Scientist: The target is large ribosomal subunit protein bL25 from Nitratidesulfovibrio vulgaris: MSELKTLSVRKRDGLGKGANRKLRAKTLVPGVFYNAEGLNVPIEMDTLPVEKLFEAVGRTTVFNIEVDDNGTKSTHPALFWQIQYHPVKNRFSHIDFRGVDLEKPVKIRVPLEFTGTAKGVKVGGKLEVYREALDISAKPLQMPSKITIDLTDLEIGKTISVNDLPLGEGVCAVADRNFAIVAVVSPKGEE

The starting binder is this antibody Fv: VH: EVQLVESGGGLVQPGGSLKLSCAASGFTITPDMMNWVRQAPGKGLEWVARINPEIFDYDTYYADSVKDRFTISRDDSKNTAYLQMNNLKTEDTAVYYCARLAQNLDDAFAYWGQGTLVTVSS VL: QTVVTQEPSLTVSPGGTVTLTCGSSTGAVPSGHYANWVQQKPGQAPRGLIGSTNSRASGTPARFSGSLLGGKAALTLSGVQPEDEAEYYCLLGVGDTRVFGGGTKLTVL

Predicted starting complex, target first:
């Protein structure tokens, strides 16, 4: 397991800097960091470092957020939580970071990746994908960035459902029933 | 306008129970941590309990003085927090305030209600 | 058992500067999110002034500022007004709980 990536941010003043912030908004992204201990810290960060971090970690991989409060620094494990974009520019306009406890499971929607060509498709069946992501509960350091589903042995009339997934120790699907994820259906009698 | 309004206070005998309510208006409590704070007559403030929002699993935390006797809860669909107080003691006599203590991103709001009096006496 | 200590009382002249402090029995107050300051005037409900050590609540006058000073949380009032006469409580985070100090009665003479 790799060393966690770190994002450096600064605590924003609670008052009085509106006029000068216009110029900084071109290179700064406002945000907030909050956690289960009741921390709620208004922050700002440089645009390029946070964009680069998001490319690496997405919403699924924990990283360290280092908050600089006038030279005094504190470091917290965190996830990207909510991202707002400029309506015209393709840039972050605001970011929420969610602090996490590395020993407590979190629930995250994790993308599904389908690999291989199903046996059923090779003989004329139609692949039907019902879900492209799944809610997963795991401790932050055990959270997968994606779930890979091998379709190779999937035959016409067969389905892969939530309970069929080999999620590994400490990684659980959050589902209220054993719903279907992907199937191969017959080309005849298909509605 | 933003308001927090406590209700459910009153006179109760030692060993009795009360349930306090804190109704919010002018904002939604859904993303917020909600707190109960009390003040005994002529005394300072005492933090009593906190309940986290859904993102943090509605986790609850209590001062040692009330642990296992009091239960904080919330109903986000009714925009209301609650404090169930059981096995009340005379030292629980206080004005009970509902408060949002943490500040949010867009505005540094700290909201307090006006309080509801709980008297525990024979 | 953590105790949060504040000066019991302080006096300041109108227009003066005063600093209230807030210390923890368990050691230095860490930076960041640890301290809140609350004002209570006689006969009134408390009002939040400062959160996250130095972030002013909406409606808090600019003469109030929060900081860390020598391992303690500090509330500084610069240019004190007569209406600032009140009791001031510090709230510190202690693990997953919170602890109020005993309060400082500020008299403006």
């Amino acid at each position: 397991m790799s060393e966690l990536k770190t994002l450096s941010v600064r605590k924003r003043d609670g008052l009085g800097k509106g006029a000068n912030r216009k110029l900084r908004a071109k290179t700064l992204v406002p945000g907030v960091f909050y956690n289960a201990e009741g921390l709620n810290v208004p922050i700002e960060m440089d645009t390029l470092p946070v964009e680069k971090l998001f490319e690496a970690v997405g919403r699924t991989t924990v990283f360290n957020i280092e908050v600089d409060d006038n030279g005094t620094k504190s470091t917290h494990p965190a996830l990207f939580w909510q991202i707002q974009y400029h309506p015209v520019k393709n840039r972050f306009s605001h970011i929420d970071f969610r602090g996490v406890d590395l020993e407590k499971p979190v629930k995250i929607r994790v993308p599904l990746e389908f690999t291989g060509t199903a046996k059923g498709v090779k003989v004329g069946g139609k692949l039907e994908v019902y879900r492209e992501a799944l809610d997963i509960s795991a401790k932050p350091l055990q959270m997968p960035s994606k779930i890979t589903i091998d379709l190779t042995d999937l035959e016409i009339g067969k389905t892969i459902s939530v309970n069929d997934l080999p999620l590994g120790e400490g990684v659980c699907a959050v589902a209220d029933r054993n719903f279907a994820i992907v199937a191969v259906v017959s080309p005849k009698g298909e509605e | 306008e933003v308001q927090l309004v406590e209700s459910g206070g009153g006179l109760v005998q030692p060993g009795g129970s009360l349930k306090l309510s804190c109704a919010a208006s002018g904002f939604t409590i859904t993303p917020d941590m909600m707190n109960w704070v009390r003040q005994a007559p002529g005394k300072g403030l005492e933090w009593v309990a906190r309940i986290n929002p859904e993102i943090f699993d509605y986790d609850t935390y209590y001062a040692d003085s009330v642990k296992d006797r009091f239960t904080i809860s919330r109903d986000d669909s009714k925009n209301t927090a609650y404090l169930q107080m059981n096995n009340l003691k005379t030292e629980d006599t206080a004005v009970y305030y509902c408060a949002r203590l943490a500040q949010n991103l867009d505005d540094a709001f700290a909201y307090w209600g006006q309080g509801t009096l709980v008297t525990v006496s024979s | 058992q953590t105790v949060v200590t504040q000066e019991p009382s302080l006096t300041v002249s109108p227009g003066g500067t005063v600093t209230l402090t807030c210390g923890s029995s368990t050691g230095a107050v860490p930076s960041g999110h640890y301290a809140n300051w609350v004002q209570q005037k006689p006969g009134q409900a408390p009002r939040g002034l400062i959160g996250s050590t130095n972030s002013r609540a909406s409606g808090t006058p600019a003469r109030f500022s929060g900081s860390l000073l020598g391992g303690k949380a500090a509330l500084t009032l610069s240019g004190v007004q007569p209406e600032d006469e009140a009791e001031y409580y510090c709230l510190l985070g202690v693990g997953d709980t919170r602890v109020f100090g005993g309060g400082t009665k500020l008299t403006v003479l």

Where do they meet?

Colleague: Mainly along the target's strand and loop segment from V32 to N40, with further contacts at K11, T72, W81, R98 and K104. Target residues have no prefix, H: and L: mark the antibody's heavy and light chains, and numbering is sequential along each chain. All structures and outcomes here are computed, with no measurement behind them.

Scientist: What does the first trial, H:F56L in CDR-H2, do?

Colleague: It gives a far poorer predicted binder, so the starting design remains the current lead. H:F56 rests against Y34, N35 and A36, while the leucine variant cannot be placed reliably. A smaller, branched side chain probably fails to cover that surface as the flat ring does.

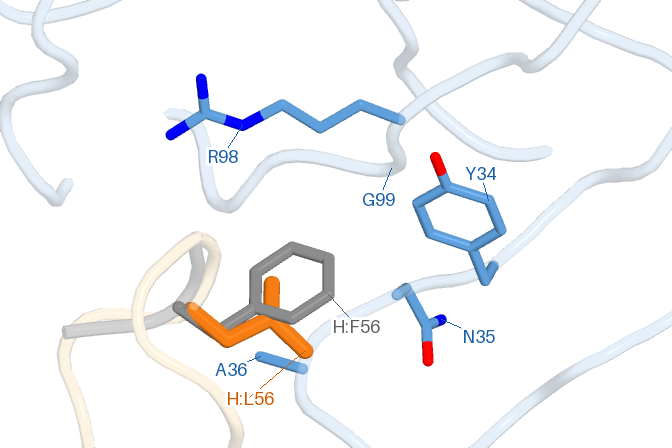
H:F56L overlaid on the earlier pose near Y34, N35 and A36, with the old side chain gray, the new one orange and target residues blue. In every panel, a dashed line is a polar contact in that particular model; the text goes by what most predictions agree on, which may be fewer bonds.

Scientist: And L:S31Q, in CDR-L1?

Colleague: It is level by the score and is not kept. Glutamine preserves serine's contact with T72 and reaches D69 with a hydrogen bond. That bond may only repay the cost of taking both groups out of water.

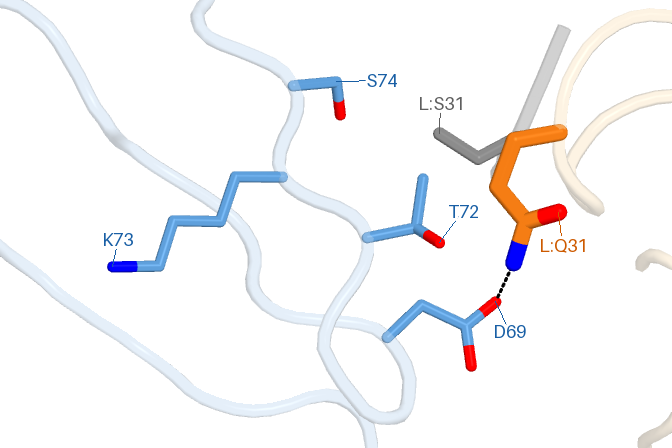
L:S31Q beside target D69 and T72.

Scientist: How does H:D59W in CDR-H2 fare?

Colleague: It underperforms badly in silico and is dropped. The aspartate forms a salt bridge with K104, and with tryptophan the binding mode becomes uncertain. Lost charge, added bulk or both could be responsible.

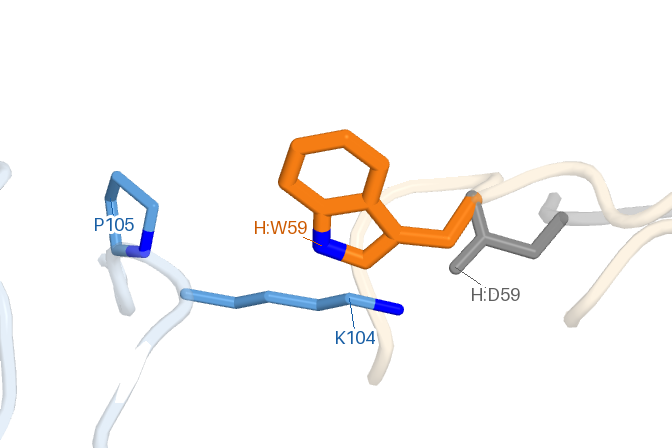
H:D59W beside target K104 and P105.

Scientist: What about H:M33T/R50V/F56Y, across CDR-H1 and CDR-H2?

Colleague: The set is far inferior by the score and is discarded. In the current lead, H:M33 lies against A36 and G38, H:R50 hydrogen-bonds to the A36 backbone, and H:F56 covers Y34 through A36. The variant has no dependable pose. All three changes alter the surroundings of A36, but their effects cannot be separated.

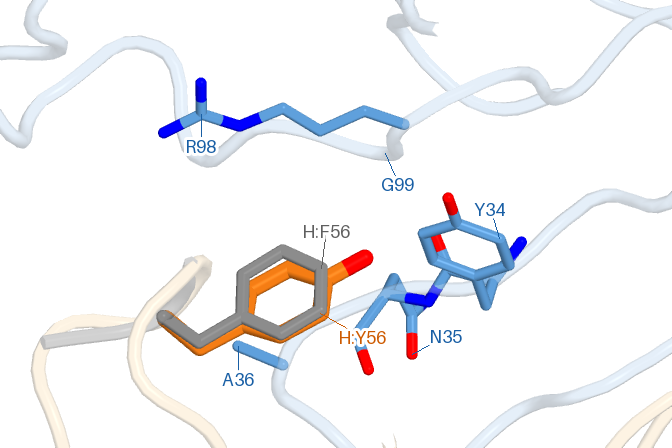
H:F56Y overlaid on the earlier pose near target Y34, N35 and A36.

Scientist: What happens with L:N54L in CDR-L2?

Colleague: It is computed to be unfavorable, so asparagine stays. L:N54 hydrogen-bonds to K11. Leucine is similar in size but its side chain cannot accept that bond, a plausible cause, though the variant's own contacts are unresolved.

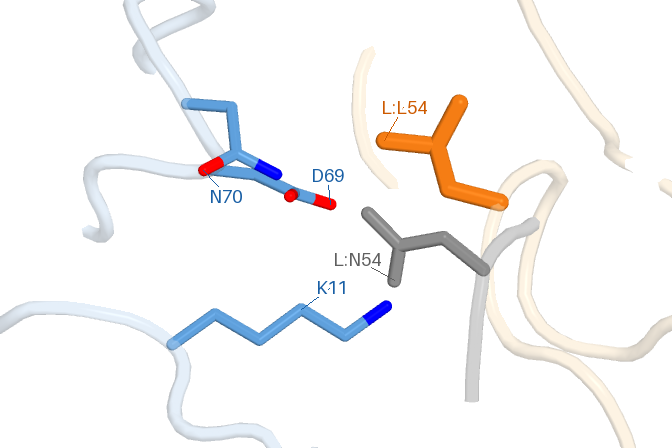
L:N54L near target K11, D69 and N70.

Scientist: Suppose H:D59P/L105I is combined with L:S31A/G32D?

Colleague: That is a much poorer predicted binder, and nothing carries forward. Proline removes the charge that pairs with K104, and isoleucine reshapes the CDR-H3 side chain touching V32. In CDR-L1, alanine replaces the serine against T72, and aspartate puts an acid where glycine grazes D69. Without a trustworthy model of the complex, any of these might be at fault.

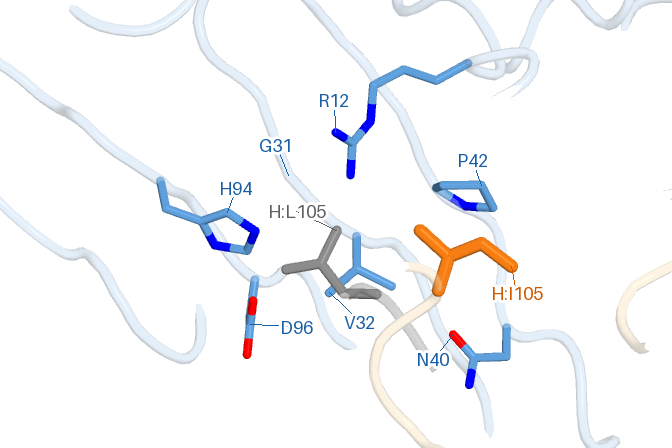
H:L105I near target V32, N40 and P42.

Scientist: And H:L105S/D106E with L:P30T/G32S?

Colleague: It underperforms by a wide margin in silico, leaving the current lead in place. H:L105 contacts V32, whereas H:D106 and L:P30 have no persistent partner and L:G32 only brushes D69. Losing leucine's hydrophobic contact is a reasonable suspicion, but the change is not isolated and the variant's placement is unclear.

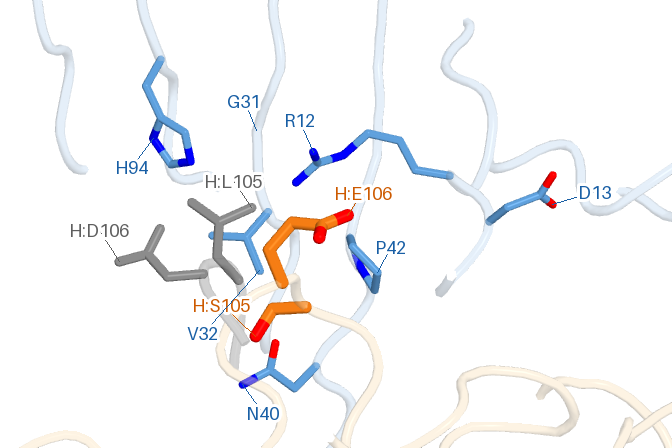
H:L105S/D106E overlaid on the earlier pose near target R12, V32 and P42.

Scientist: What does H:A108Y in CDR-H3 do?

Colleague: It is superior by the score and becomes the current lead. Alanine makes no lasting contact, while tyrosine lies against N40 and hydrogen-bonds to its backbone. The H:A102 backbone also bonds to N40, H:Q103 meets Y34 and L:H33 meets V41, although L:S31 leaves T72. The long ring with its polar tip seems to span a gap and help settle the nearby loops.

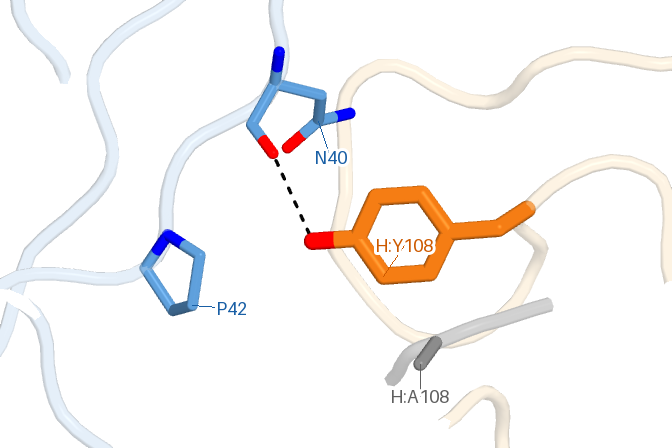
H:A108Y beside target N40 and P42, with the old binder overlaid on the new pose.

Scientist: On that background, how does H:I55A in CDR-H2 do?

Colleague: It is computed to be strongly unfavorable and is rejected. Isoleucine sits against W81 and R98, with its backbone bonded to R98. The alanine variant yields no reliable arrangement. Alanine has the same backbone groups, so the likely loss is nonpolar bulk against the tryptophan ring and arginine stem.

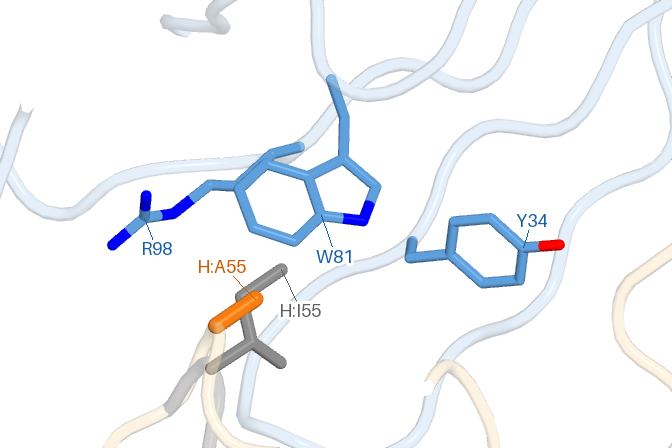
H:I55A near target Y34, W81 and R98.

Scientist: And H:Q103L in CDR-H3?

Colleague: It outperforms the current lead in silico and replaces it. Both residues contact Y34 and bond to N40 through their backbone, so the contacts alone do not explain the gain. Perhaps leucine is easier to bury against the ring than a polar amide.

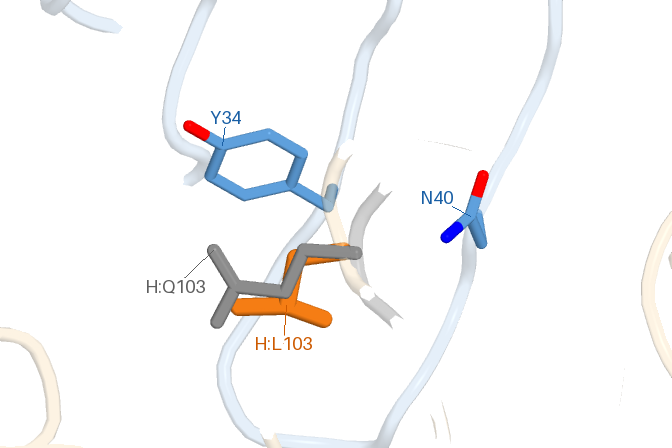
H:Q103L beside target Y34 and N40.

Scientist: What comes of H:L103R/L105Q with L:S52L?

Colleague: It is far inferior by the score and is set aside. H:R103 retains leucine's contacts, adding a hydrogen bond to Y34 and a salt bridge with D96. However, H:Q105 loses the packing against V32 and P42. In CDR-L2, L:L52 keeps its backbone bond to K11 but trades serine's side-chain bonds to K11 and the N40 backbone for packing along N40 to P42. These losses may outweigh the gains, or arginine may itself fit poorly. A new salt bridge does not guarantee a better prediction.

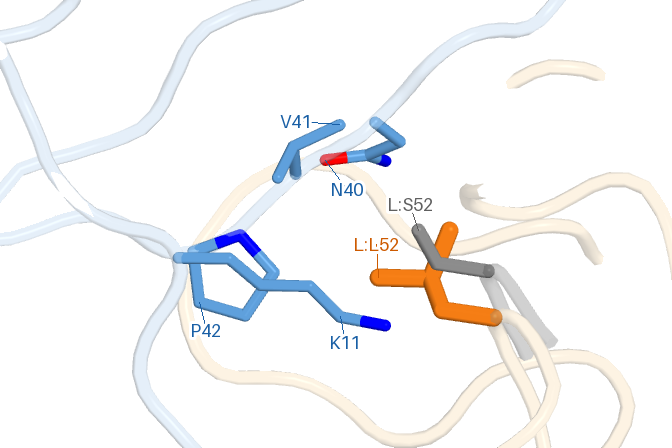
L:S52L beside target K11, N40, V41 and P42.

Scientist: How about H:L101Q with L:S55I/D96G?

Colleague: This is a better predicted binder, and all three changes enter the current lead. In CDR-H3, glutamine turns a glancing contact with G38 into a hydrogen bond to its backbone. In CDR-L2, serine only skims K11, R12 and P42, whereas isoleucine settles against D13, L15 and P42. In CDR-L3, glycine removes a negative charge near E37, presumably easing repulsion. Elsewhere, H:Y61 and H:Y108 gain hydrogen bonds, while H:A102 loses its bond to N40 and H:L105 leaves P42. No single change can take the credit.

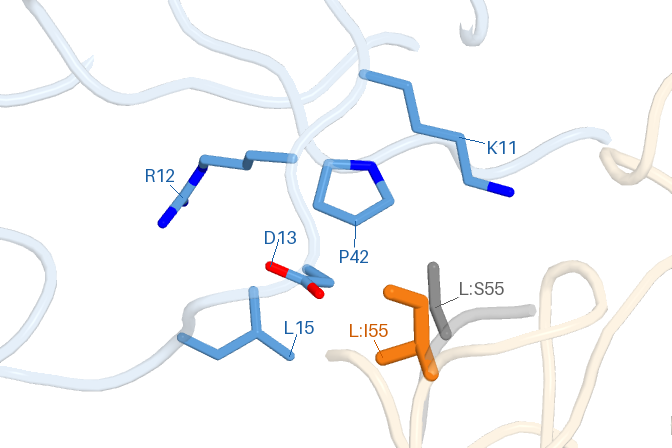
L:S55I near target D13, L15 and P42.

Scientist: What is the result for H:D59P/L105F/Y108N?

Colleague: It is computed to be highly unfavorable and is not adopted. Phenylalanine contacts L15, V32, N40 and P42, where leucine now merely grazes N40. But proline gives up the K104 salt bridge, and asparagine loses tyrosine's hold on N40. Other contacts shift too, with H:D57 also losing a salt bridge to K104, and H:Q101 and L:S52 losing hydrogen bonds. The added packing apparently cannot compensate.

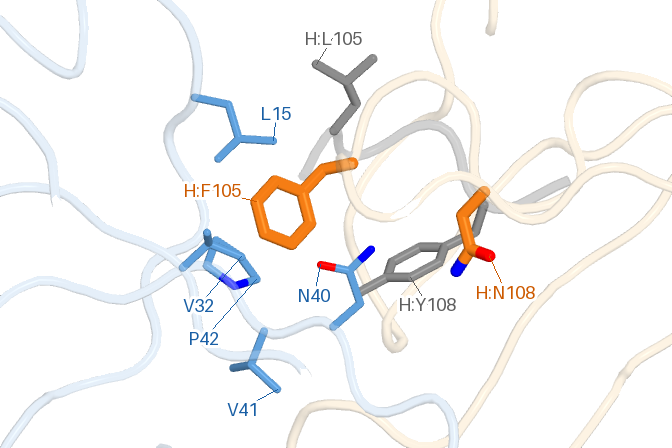
H:L105F/Y108N near target L15, V32, N40 and P42.

Scientist: And L:G32E in CDR-L1?

Colleague: It performs about the same in silico, so glycine stays. Glycine's backbone bond to D69 gives way to an acid close to that same acidic residue. Meanwhile H:I55 regains R98 and H:A102 regains N40, while H:Y61 loses its bond to A36. These shifts may roughly cancel.

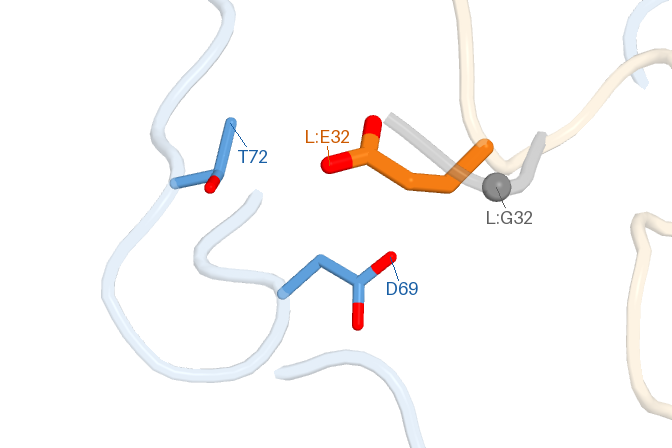
L:G32E beside target D69 and T72.

Scientist: What about H:I55V/N104R/D106S with L:Y34N?

Colleague: It is superior by the score and becomes the current lead. In CDR-H3, H:R104 lies against Y34 and forms a salt bridge with D96, both of which asparagine hardly reaches. H:S106 keeps aspartate's contact with P42, gives up L15 and hydrogen-bonds to N40. H:V55 contacts W81 and R98, with a backbone bond to R98, where isoleucine contacts Y34 and W81. In CDR-L1, L:N34 loses tyrosine's contact with L39, and L:H33 shifts from L39 to K11. The salt bridge is an appealing explanation, but the four changes are only judged together.

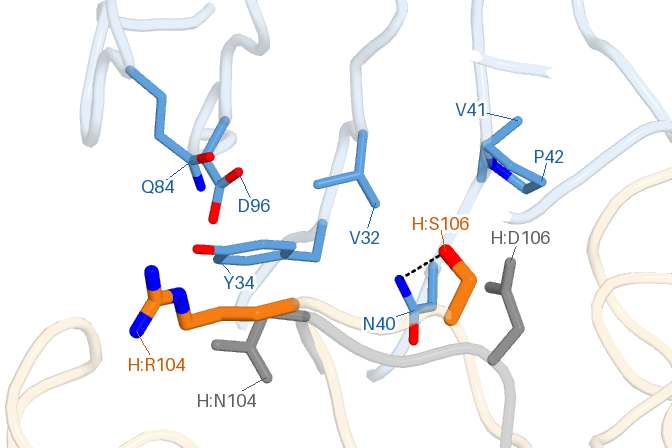
H:N104R/D106S near target Y34, N40, P42 and D96.

Scientist: Which design is best overall?

Colleague: The one carrying H:I55V/L101Q/Q103L/N104R/D106S/A108Y and L:Y34N/S55I/D96G. It is a far better predicted binder than the start, with a confidently modelled interface. Its sequence is: VH: EVQLVESGGGLVQPGGSLKLSCAASGFTITPDMMNWVRQAPGKGLEWVARINPEVFDYDTYYADSVKDRFTISRDDSKNTAYLQMNNLKTEDTAVYYCARQALRLSDYFAYWGQGTLVTVSS VL: QTVVTQEPSLTVSPGGTVTLTCGSSTGAVPSGHNANWVQQKPGQAPRGLIGSTNIRASGTPARFSGSLLGGKAALTLSGVQPEDEAEYYCLLGVGGTRVFGGGTKLTVL

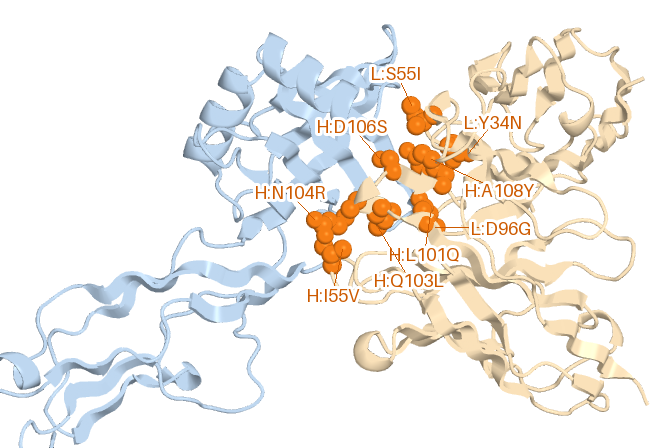
The final complex, with the target pale blue, the binder pale orange and side chains that differ from the start as orange spheres.

Scientist: So what does this target want from a binder?

Colleague: The predictions favor a CDR-H3 that fits closely over Y34 and N40. Single changes support tyrosine at H:108 and leucine at H:103. In CDR-H2, they favor phenylalanine at H:56, an acid at H:59 facing K104, and a branched hydrophobic residue at H:55 against W81 and R98. K11 appears to suit polar partners, namely L:N54 and probably L:S52.

Other preferences rest on combined changes: glutamine at H:101 for the G38 backbone, arginine at H:104 for D96, serine at H:106 for N40, isoleucine at L:55 near P42, and no acid at L:96 beside E37.

The predictions argue against trimming H:55 to alanine, replacing the H:56 ring with leucine, or removing the polar partners of K104 and K11. Disturbing H:M33 and H:R50 around A36, or replacing H:L105, also looks risky, though none of these is tested alone. Longer polar side chains at L:31 and L:32 bring no computed benefit.